The target is the flagellar secretion chaperone FliS from an unclassified Zixibacteria organism: MMNNNVKKYEAVDTLGRTSVELVVKVYDGAIASLKQAAGAYQKGQTKEGYDSIEKAKKFVVHLYTTLDEDKGQDIARRLSQLYAYVIEKLNIVQATKDLSLIDDSITVLSNVREGWDQLAGQIKHTTAKTENEPHQEKPVRGVSFSI

The starting antibody Fv, with heavy (H:) and light (L:) chains each numbered sequentially, is: VH: EVQLVQSGAEVKKPGASVKVSCKASGYTFGYHNMYWVRQAPGQGLEWIGEIFPALGKTNFNEKFKSRATLTVDTSTSTAYLELSSLRSEDTAVYYCARRFMDHYWGQGTLVTVSS VL: DIQMTQSPSSLSASVGDRVTITCKASQNVVFSLAWFQQKPGKAPKGLIRSGTSLESGVPSRFSGSGSGTDFTLTISSLQPEDFATYYCQQLNSRPYTFGQGTKVEIK

Co-folded model of the target and the binder:
């Protein structure tokens, strides 16, 4: 099952480690913004909390709009559902300041981020082997992955 | 209502394996981590690991990583913990728990390891 | 690993007492701290999520406060059903470690 997670992510390996590493950084941006929002809300800084949630939503919207559902098939659909779920929860946070929904959103995004990060590590290992054995190059494609 | 229903008590000999099931209902199974936690008699709580069912992504406490396997069957909304190479110190109640807004725990599965 | 230290390890109290239990993390866990209640022979029950948020159905006499490394569970007026063992758990960084527990006993 651990190898099945990597295989699911292989359907999204399109630009090598650079593209995957950039996706991981977008997740990190979203998660950092959510942590900042939680801190602001705990301090009663409602405007700062609201603005930090807006920033997190922009990162998640970016992830959503870069999905290629035609090429990604099942995983792209599952990810779009997870991103929509996260956006819905973040809208509720802005209305209620419920920190548990921030924690939930961080958890969901972290789970997906770690799948991408694991794939980035597998690509580095595979790329190092391929460079030592100069064979064929793999095609480069857009971002998508399995859920 | 959210429910986590675990399989029944097990008695095992040292060196054997055990597989505990946790059937979830009342929520979208794929979107939330399932935790596994154990508690030896008279002891505190110990986090074993987790699985994110939508992706099958697992993380383990290093103490258990070499012996524990976490899997899911999304068609039945069931999570599984398998622990191999059992020892007497593995005697404990094993819990599944859902991490989300409200925490929900299974009723626990007693695993007894004795010769 | 983030170590979670609860204080006190046990306490004796009477019905109506205000009870305070602290949980200290060895590293910043931001707000990712949960509190659980466990009675003998029972599964743990969630009380507080995300440091301060009361779980559904939990009486309002329970409250959580703190952030970062220092968190507090308060029971404003102890009731007979509150005699139990209480655990904190950090959920910020794996492994998601528990405190050693605080047993609240009748005086």
């Amino acid at each position: 099952m651990m190898n099945n997670n990597v295989k699911k992510y292989e359907a999204v390996d399109t630009l090598g480690r650079t593209s995957v590493e950039l996706v991981v950084k977008v997740y990190d941006g979203a998660i950092a913004s959510l942590k900042q929002a939680a801190g602001a809300y705990q301090k009663g800084q409602t405007k700062e909390g609201y603005d930090s949630i807006e920033k997190a939503k922009k990162f998640v919207v970016h992830l959503y709009t870069t999905l290629d559902e035609d090429k990604g098939q099942d995983i792209a659909r599952r990810l779009s559902q997870l991103y929509a779920y996260v956006i819905e929860k973040l809208n509720i946070v802005q209305a209620t300041k419920d920190l548990s929904l921030i924690d939930d959103s961080i958890t969901v995004l972290s789970n997906v981020r770690e799948g991408w990060d694991q794939l980035a590590g597998q690509i580095k290992h595979t790329t190092a082997k391929t460079e030592n054995e100069p064979h064929q190059e793999k095609p480069v494609r857009g971002v998508s992955f399995s859920i | 209502e959210v429910q986590l229903v675990q399989s029944g008590a097990e008695v095992k000999k040292p060196g054997a394996s055990v597989k505990v099931s946790c059937k979830a209902s009342g929520y979208t199974f794929g979107y939330h981590n399932m935790y596994w936690v154990r508690q030896a008699p008279g002891q505190g709580l110990e986090w074993i690991g987790e699985i994110f069912p939508a992706l099958g992504k697992t993380n383990f406490n290093e103490k258990f990583k070499s012996r524990a396997t976490l899997t899911v069957d999304t068609s039945t909304s069931t999570a599984y913990l398998e622990l191999s190479s059992l020892r007497s110190e593995d005697t404990a109640v094993y819990y599944c728990a859902r991490r989300f807004m409200d925490h929900y725990w299974g009723q626990g599965t007693l695993v007894t390891v004795s010769s | 690993d983030i170590q979670m230290t609860q204080s006190p390890s046990s306490l004796s109290a009477s019905v109506g007492d205000r009870v305070t239990i602290t949980c200290k993390a060895s590293q910043n866990v931001v707000f990712s701290l949960a509190w659980f209640q466990q009675k003998p022979g029972k599964a743990p029950k969630g009380l507080i999520r995300s440091g301060t948020s009361l779980e559904s159905g939990v009486p309002s006499r329970f409250s959580g406060s703190g952030s970062g490394t220092d968190f507090t569970l308060t029971i404003s007026s102890l009731q007979p059903e509150d005699f139990a063992t209480y655990y904190c758990q950090q959920l910020n960084s794996r492994p998601y470690t528990f405190g050693q527990g605080t047993k609240v006993e009748i005086k």

All structures and binding effects here are computed predictions, not measurements.

Q: H:Tyr31 hydrogen-bonds to the target's Gln81 and touches Leu82 (target residues carry no prefix), while H:Phe100 lies against Tyr85 and Asp104. What do H:Tyr31His and H:Phe100Pro do?

A: They bring a large predicted gain, and this design becomes the parent sequence. The binder shifts, placing histidine against Leu82 and Tyr85 and proline against Asp104 and Thr107. L:Arg49 switches its salt bridge from Asp98 to Asp104, and Asp103 trades its bridge with H:Arg99 for a hydrogen bond from L:Ser50. The smaller rings may together allow better seating.

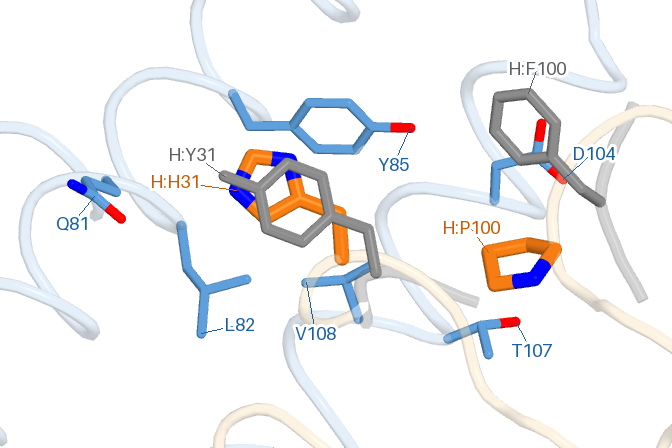
H:Tyr31His and H:Phe100Pro, old side chains gray and new ones orange, with target residues including Leu82, Tyr85 and Asp104 in blue. Each close-up shows one of several predicted models, with close polar atoms joined by dashes; the text follows the consensus of the predictions, so the two can differ.

Q: H:Gly56 has no stable contact, H:Pro100 meets Asp104 and Thr107, and L:Ser50 touches Ser100 and bonds to Asp103. What about H:Gly56Gln, H:Pro100Tyr and L:Ser50Lys?

A: The design ranks far lower and is dropped. Glutamine grazes Arg78 and tyrosine keeps proline's partners, but lysine finds none. The binder moves and loses hydrogen bonds to Asp103, Asp104 and Thr107, a likely cause.

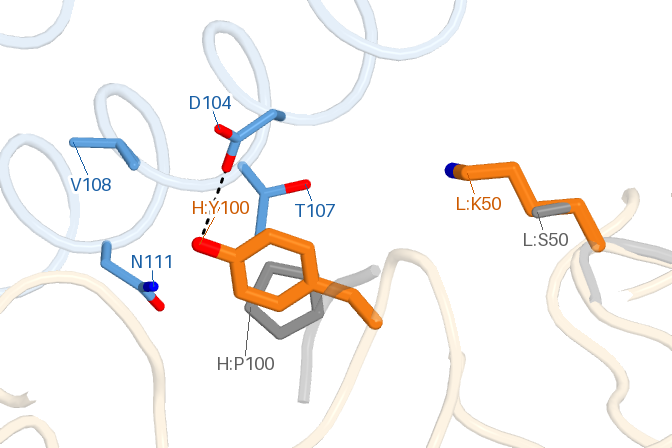
H:Pro100Tyr and L:Ser50Lys with Asp104 and Thr107, the old binder overlaid on the new pose.

Q: H:Phe52 touches Leu82 and Asn111, L:Phe31 touches Ala38 and Asp103, and L:Ser50 bonds to Asp103. How do H:Phe52Trp, L:Phe31Trp and L:Ser50Thr fare?

A: A much weaker binder is expected, so the parent sequence stays. The tryptophans add Val112 and Gln42 respectively, but L:Thr50 and L:Ser32 make no hydrogen bond to Asp103. Extra bulk may disturb that polar cluster, even though L:Trp31 bonds to it.

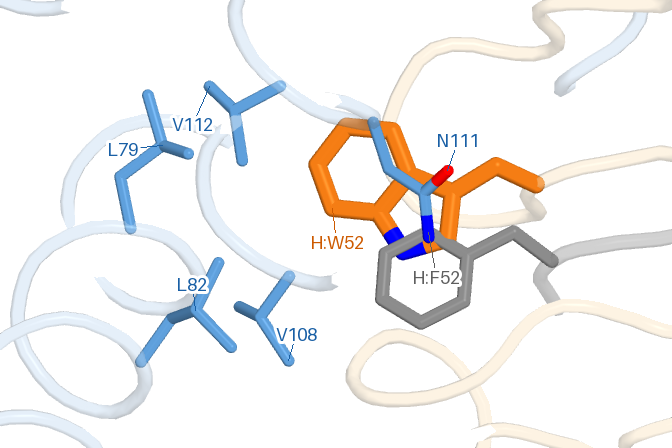
H:Phe52Trp beside Leu82, Asn111 and Val112.

Q: H:Met101 rests against Lys89, Leu101 and Asp104, and L:Ser32 hydrogen-bonds to Asp103. What follows from H:Met101Ser and L:Ser32Arg?

A: This step ranks higher, and both replacements are kept. In a shifted pose, serine retains only a backbone hydrogen bond to Asp104, while arginine forms a salt bridge with Asp103 and bonds to Thr107. Positive charge plausibly suits this acidic patch, though neither replacement is tested alone.

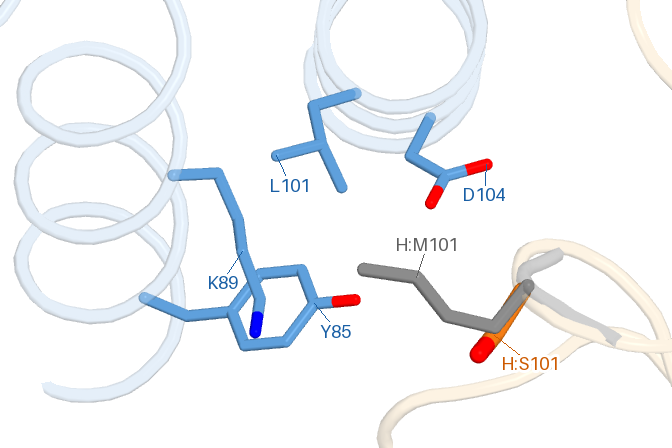
H:Met101Ser with Lys89, Leu101 and Asp104.

Q: H:Arg99 only brushes Asp103 and Thr107, whereas L:Arg32 bonds to both. What happens with H:Arg99Gly and L:Arg32Ser?

A: The pair is expected to hurt and is discarded. Serine still hydrogen-bonds to Asp103, but glycine makes no lasting contact and H:Ser101 loses its backbone bond. Removing two positive charges near the aspartates probably matters.

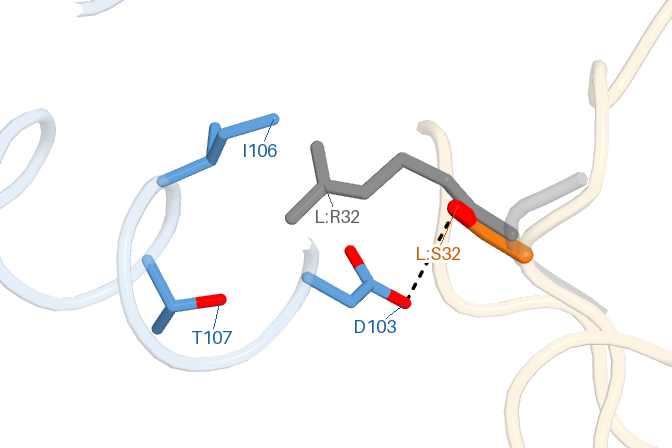
L:Arg32Ser beside Asp103 and Thr107.

Q: H:Ala54 grazes Arg78, H:Leu55 touches Leu119 and has a backbone bond to Gln118, and L:Arg94 pairs with Glu114. Where do H:Ala54Met, H:Leu55Phe and L:Arg94Lys lead?

A: To a predicted gain and a new parent sequence. Methionine reaches Ile75, Arg78 and Leu79, phenylalanine covers Val112, Gly115 and Trp116, and lysine preserves the salt bridge. Burying more nonpolar helix surface is a plausible explanation, though H:Asn59 also gains a bond to Glu114.

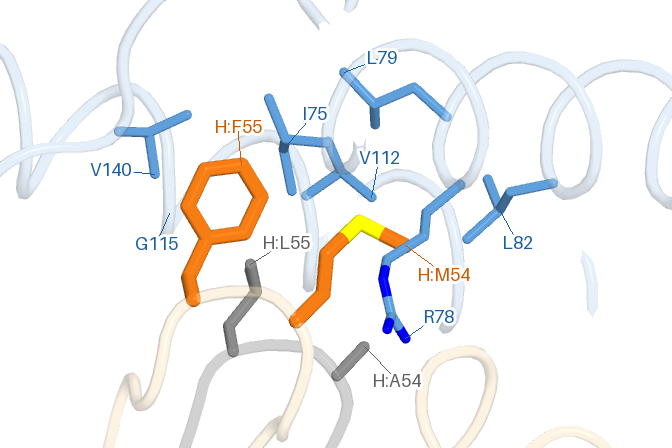
H:Leu55Phe and H:Ala54Met with Ile75, Arg78, Leu79, Val112 and Gly115.

Q: H:Phe55 now covers that patch around Gly115, and L:Val30 skims Gln42. What do H:Phe55Val and L:Val30Ile bring?

A: Essentially no predicted change, and neither is kept. Isoleucine has no steady partner. Valine recovers leucine's former contacts with Gln118 and Leu119, perhaps compensating for the ring.

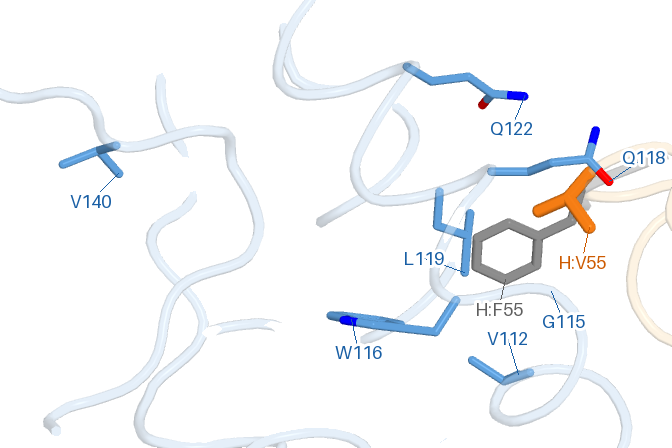
H:Phe55Val with Val112, Gly115, Gln118 and Leu119.

Q: H:Asn33 hydrogen-bonds to Asn111, while H:His103 and L:Val29 have no regular target contact. How about H:Asn33Thr, H:His103Gly and L:Val29Ile?

A: The design ranks about level, so the parent sequence stands. Threonine touches Asn111 without bonding, and the other two remain out of contact. H:Ser101 loses its backbone bond too, so the contacts do not readily explain the tie.

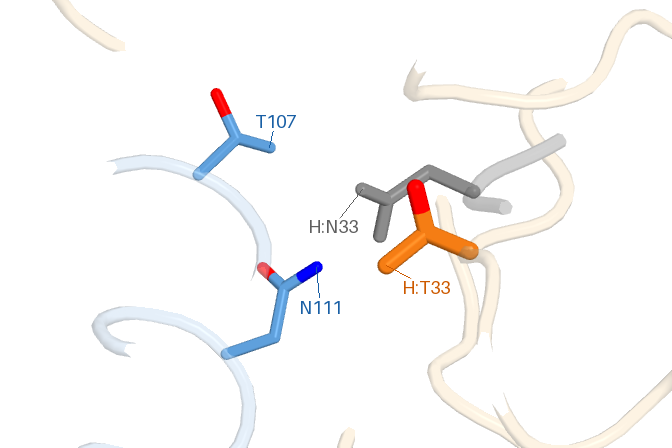
H:Asn33Thr beside Thr107 and Asn111.

Q: In the parent sequence, H:Asn33 bonds to Asn111, H:Phe55 covers the Gly115 patch, and H:Arg99 again bridges to Asp103. What comes of H:Asn33Thr, H:Phe55Val and H:Arg99Gly?

A: A large predicted loss, and the set is rejected. Threonine bonds to Asn111, valine just reaches it, and glycine has no partner. Since the first two replacements each appear in neutral steps, suspicion falls on the missing arginine.

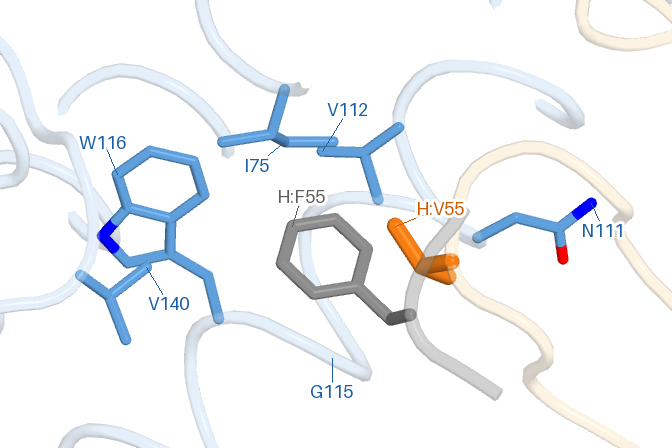
H:Phe55Val with Asn111, Val112 and Gly115.

Q: L:Arg49, a framework residue, touches Ser100 and bridges to Asp104. What if L:Arg49Gln accompanies H:Phe55Tyr at the Gly115 patch?

A: This ranks far lower and is set aside. Tyrosine keeps Val112 and Gly115 and swaps Trp116 for Phe145, while glutamine scarcely reaches Ser100 and Asp104. The lost salt bridge is a likely cause, but tyrosine's hydroxyl could contribute.

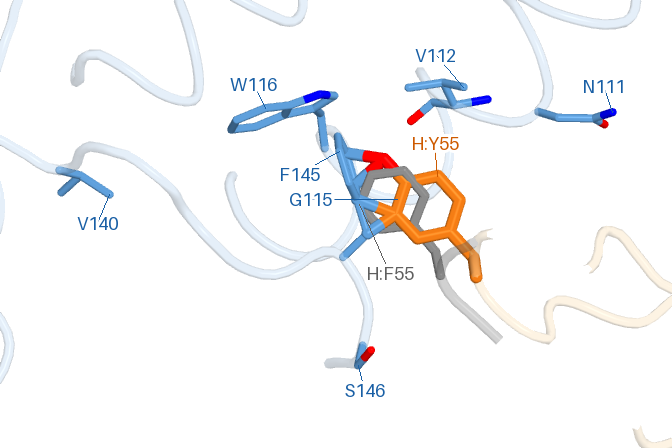
H:Phe55Tyr with Val112, Gly115, Trp116 and Phe145.

Q: L:Gly51 has no lasting target contact. How does L:Gly51Pro do alongside H:Phe55Val at the same patch?

A: Predicted binding is about unchanged, and the parent sequence remains. Proline adds no contact and valine only brushes Gly115, suggesting that the aromatic ring is dispensable.

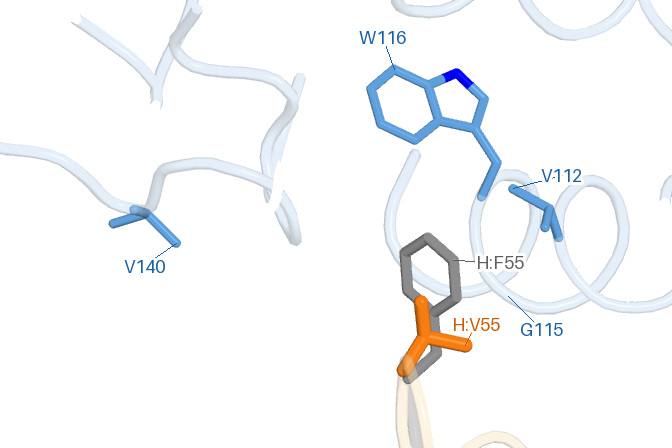
H:Phe55Val with Val112, Gly115 and Trp116.

Q: H:Phe29 has no target partner, unlike H:Asn33 at Asn111 and H:Phe55 around Gly115. What about H:Phe29Ser, H:Asn33Thr and H:Phe55Val?

A: The result is roughly a tie and is not carried forward. Serine makes no contact, threonine grazes Asn111, and valine meets Leu119. The same threonine and valine rank far lower with H:Arg99Gly, which strengthens the case for that arginine.

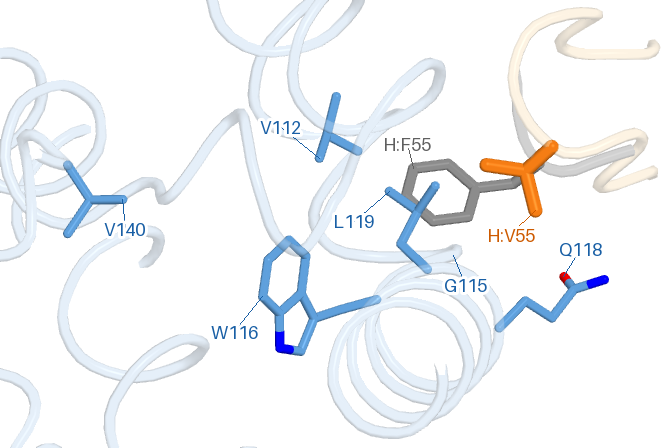
H:Phe55Val with Val112, Trp116 and Leu119.

Q: H:Phe52 lies against Asn111 and Val112, and L:Arg32 bonds to Asp103 and Thr107. What do H:Phe52Leu and L:Arg32Glu do?

A: They are expected to hurt greatly and are dropped. Leucine keeps only Asn111, and glutamate puts negative charge beside Asp103. Repulsion in place of a salt bridge probably costs binding, and reduced packing may add to it.

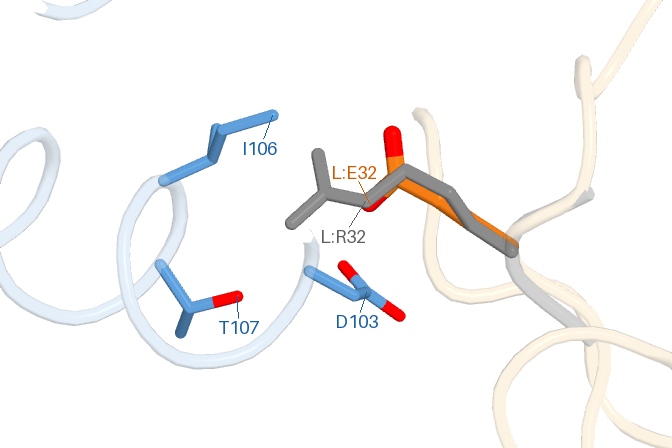
L:Arg32Glu beside Asp103, Ile106 and Thr107.

Q: H:His31 touches Gln81 and Leu82, and H:Gly56 has no partner. Where do H:His31Phe and H:Gly56Ser rank?

A: About even with the parent sequence, which stays. Phenylalanine adds Tyr85 to histidine's contacts, and serine skims Gln118. Either ring seems to suit this surface.

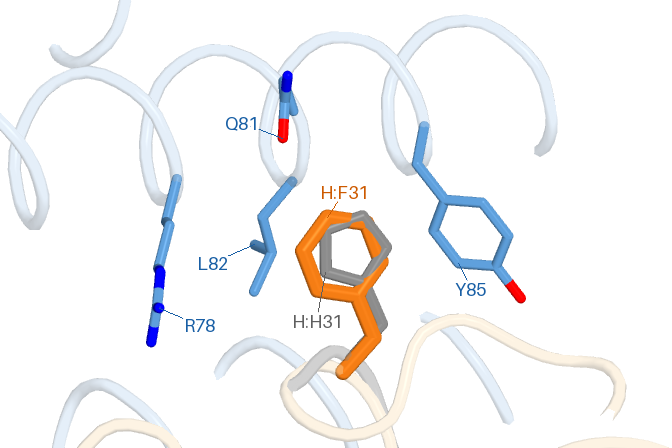
H:His31Phe with Gln81, Leu82 and Tyr85.

Q: H:Asn33 bonds to Asn111, and H:Ser101 has a backbone bond to Asp104. What results from H:Asn33Glu and H:Ser101Tyr?

A: A weaker binder is expected, and neither is kept. Both bonds survive, and tyrosine adds Tyr85, Lys89, Leu101, Ser105 and Val108. However, the binder shifts, parting H:Met54 from Arg78 and H:Lys57 from Glu114. Tyrosine's bulk or glutamate's charge near an acidic surface may outweigh the added contacts.

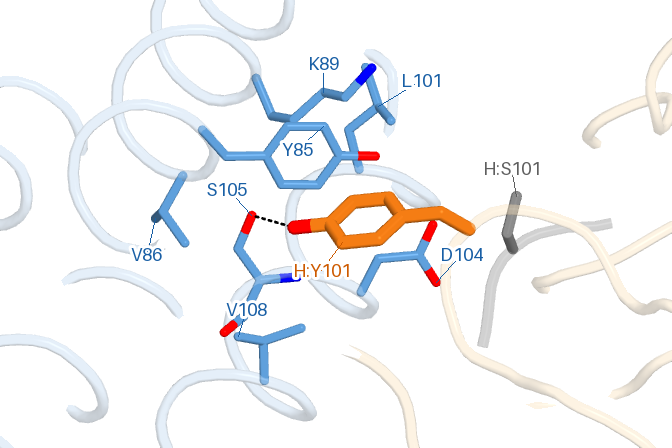
H:Ser101Tyr with Tyr85, Lys89, Asp104 and Ser105.

The best design overall carries H:Tyr31His, H:Ala54Met, H:Leu55Phe, H:Phe100Pro, H:Met101Ser, L:Ser32Arg and L:Arg94Lys, and is expected to be a much stronger binder than the start: VH: EVQLVQSGAEVKKPGASVKVSCKASGYTFGHHNMYWVRQAPGQGLEWIGEIFPMFGKTNFNEKFKSRATLTVDTSTSTAYLELSSLRSEDTAVYYCARRPSDHYWGQGTLVTVSS VL: DIQMTQSPSSLSASVGDRVTITCKASQNVVFRLAWFQQKPGKAPKGLIRSGTSLESGVPSRFSGSGSGTDFTLTISSLQPEDFATYYCQQLNSKPYTFGQGTKVEIK

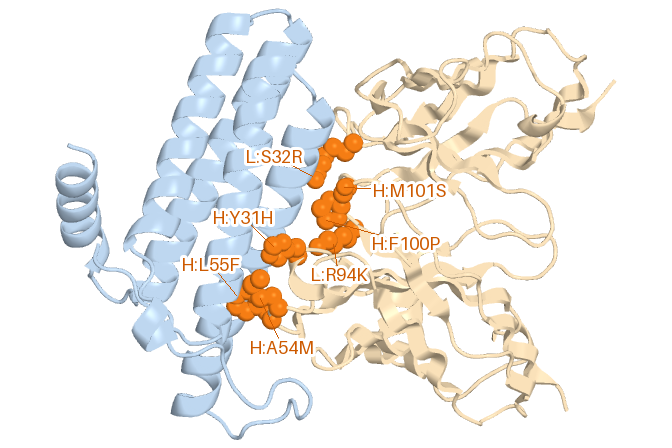
The final complex, target pale blue and binder pale orange, with side chains that differ from the start as orange spheres.

Against FliS, the predictions favor positive charge around Asp103 and Asp104, supplied by L:Arg32, H:Arg99 and L:Arg49. They also favor compact residues nearby: the hydrogen-bonding L:Ser50, along with H:Pro100 and H:Ser101. Elsewhere, the preferred designs have histidine or phenylalanine at H:31 against Leu82, H:Phe52 against Asn111 and Val112, the flexible, nonpolar H:Met54 reaching Ile75 and Leu79, and a basic residue at L:94 facing Glu114. H:55 accepts phenylalanine or valine, and H:33 asparagine or threonine.

Because the replacements come in groups, these individual roles are inferences. The predictions argue against removing or reversing the charges facing the aspartates, and against enlarging side chains around them simply to add contacts.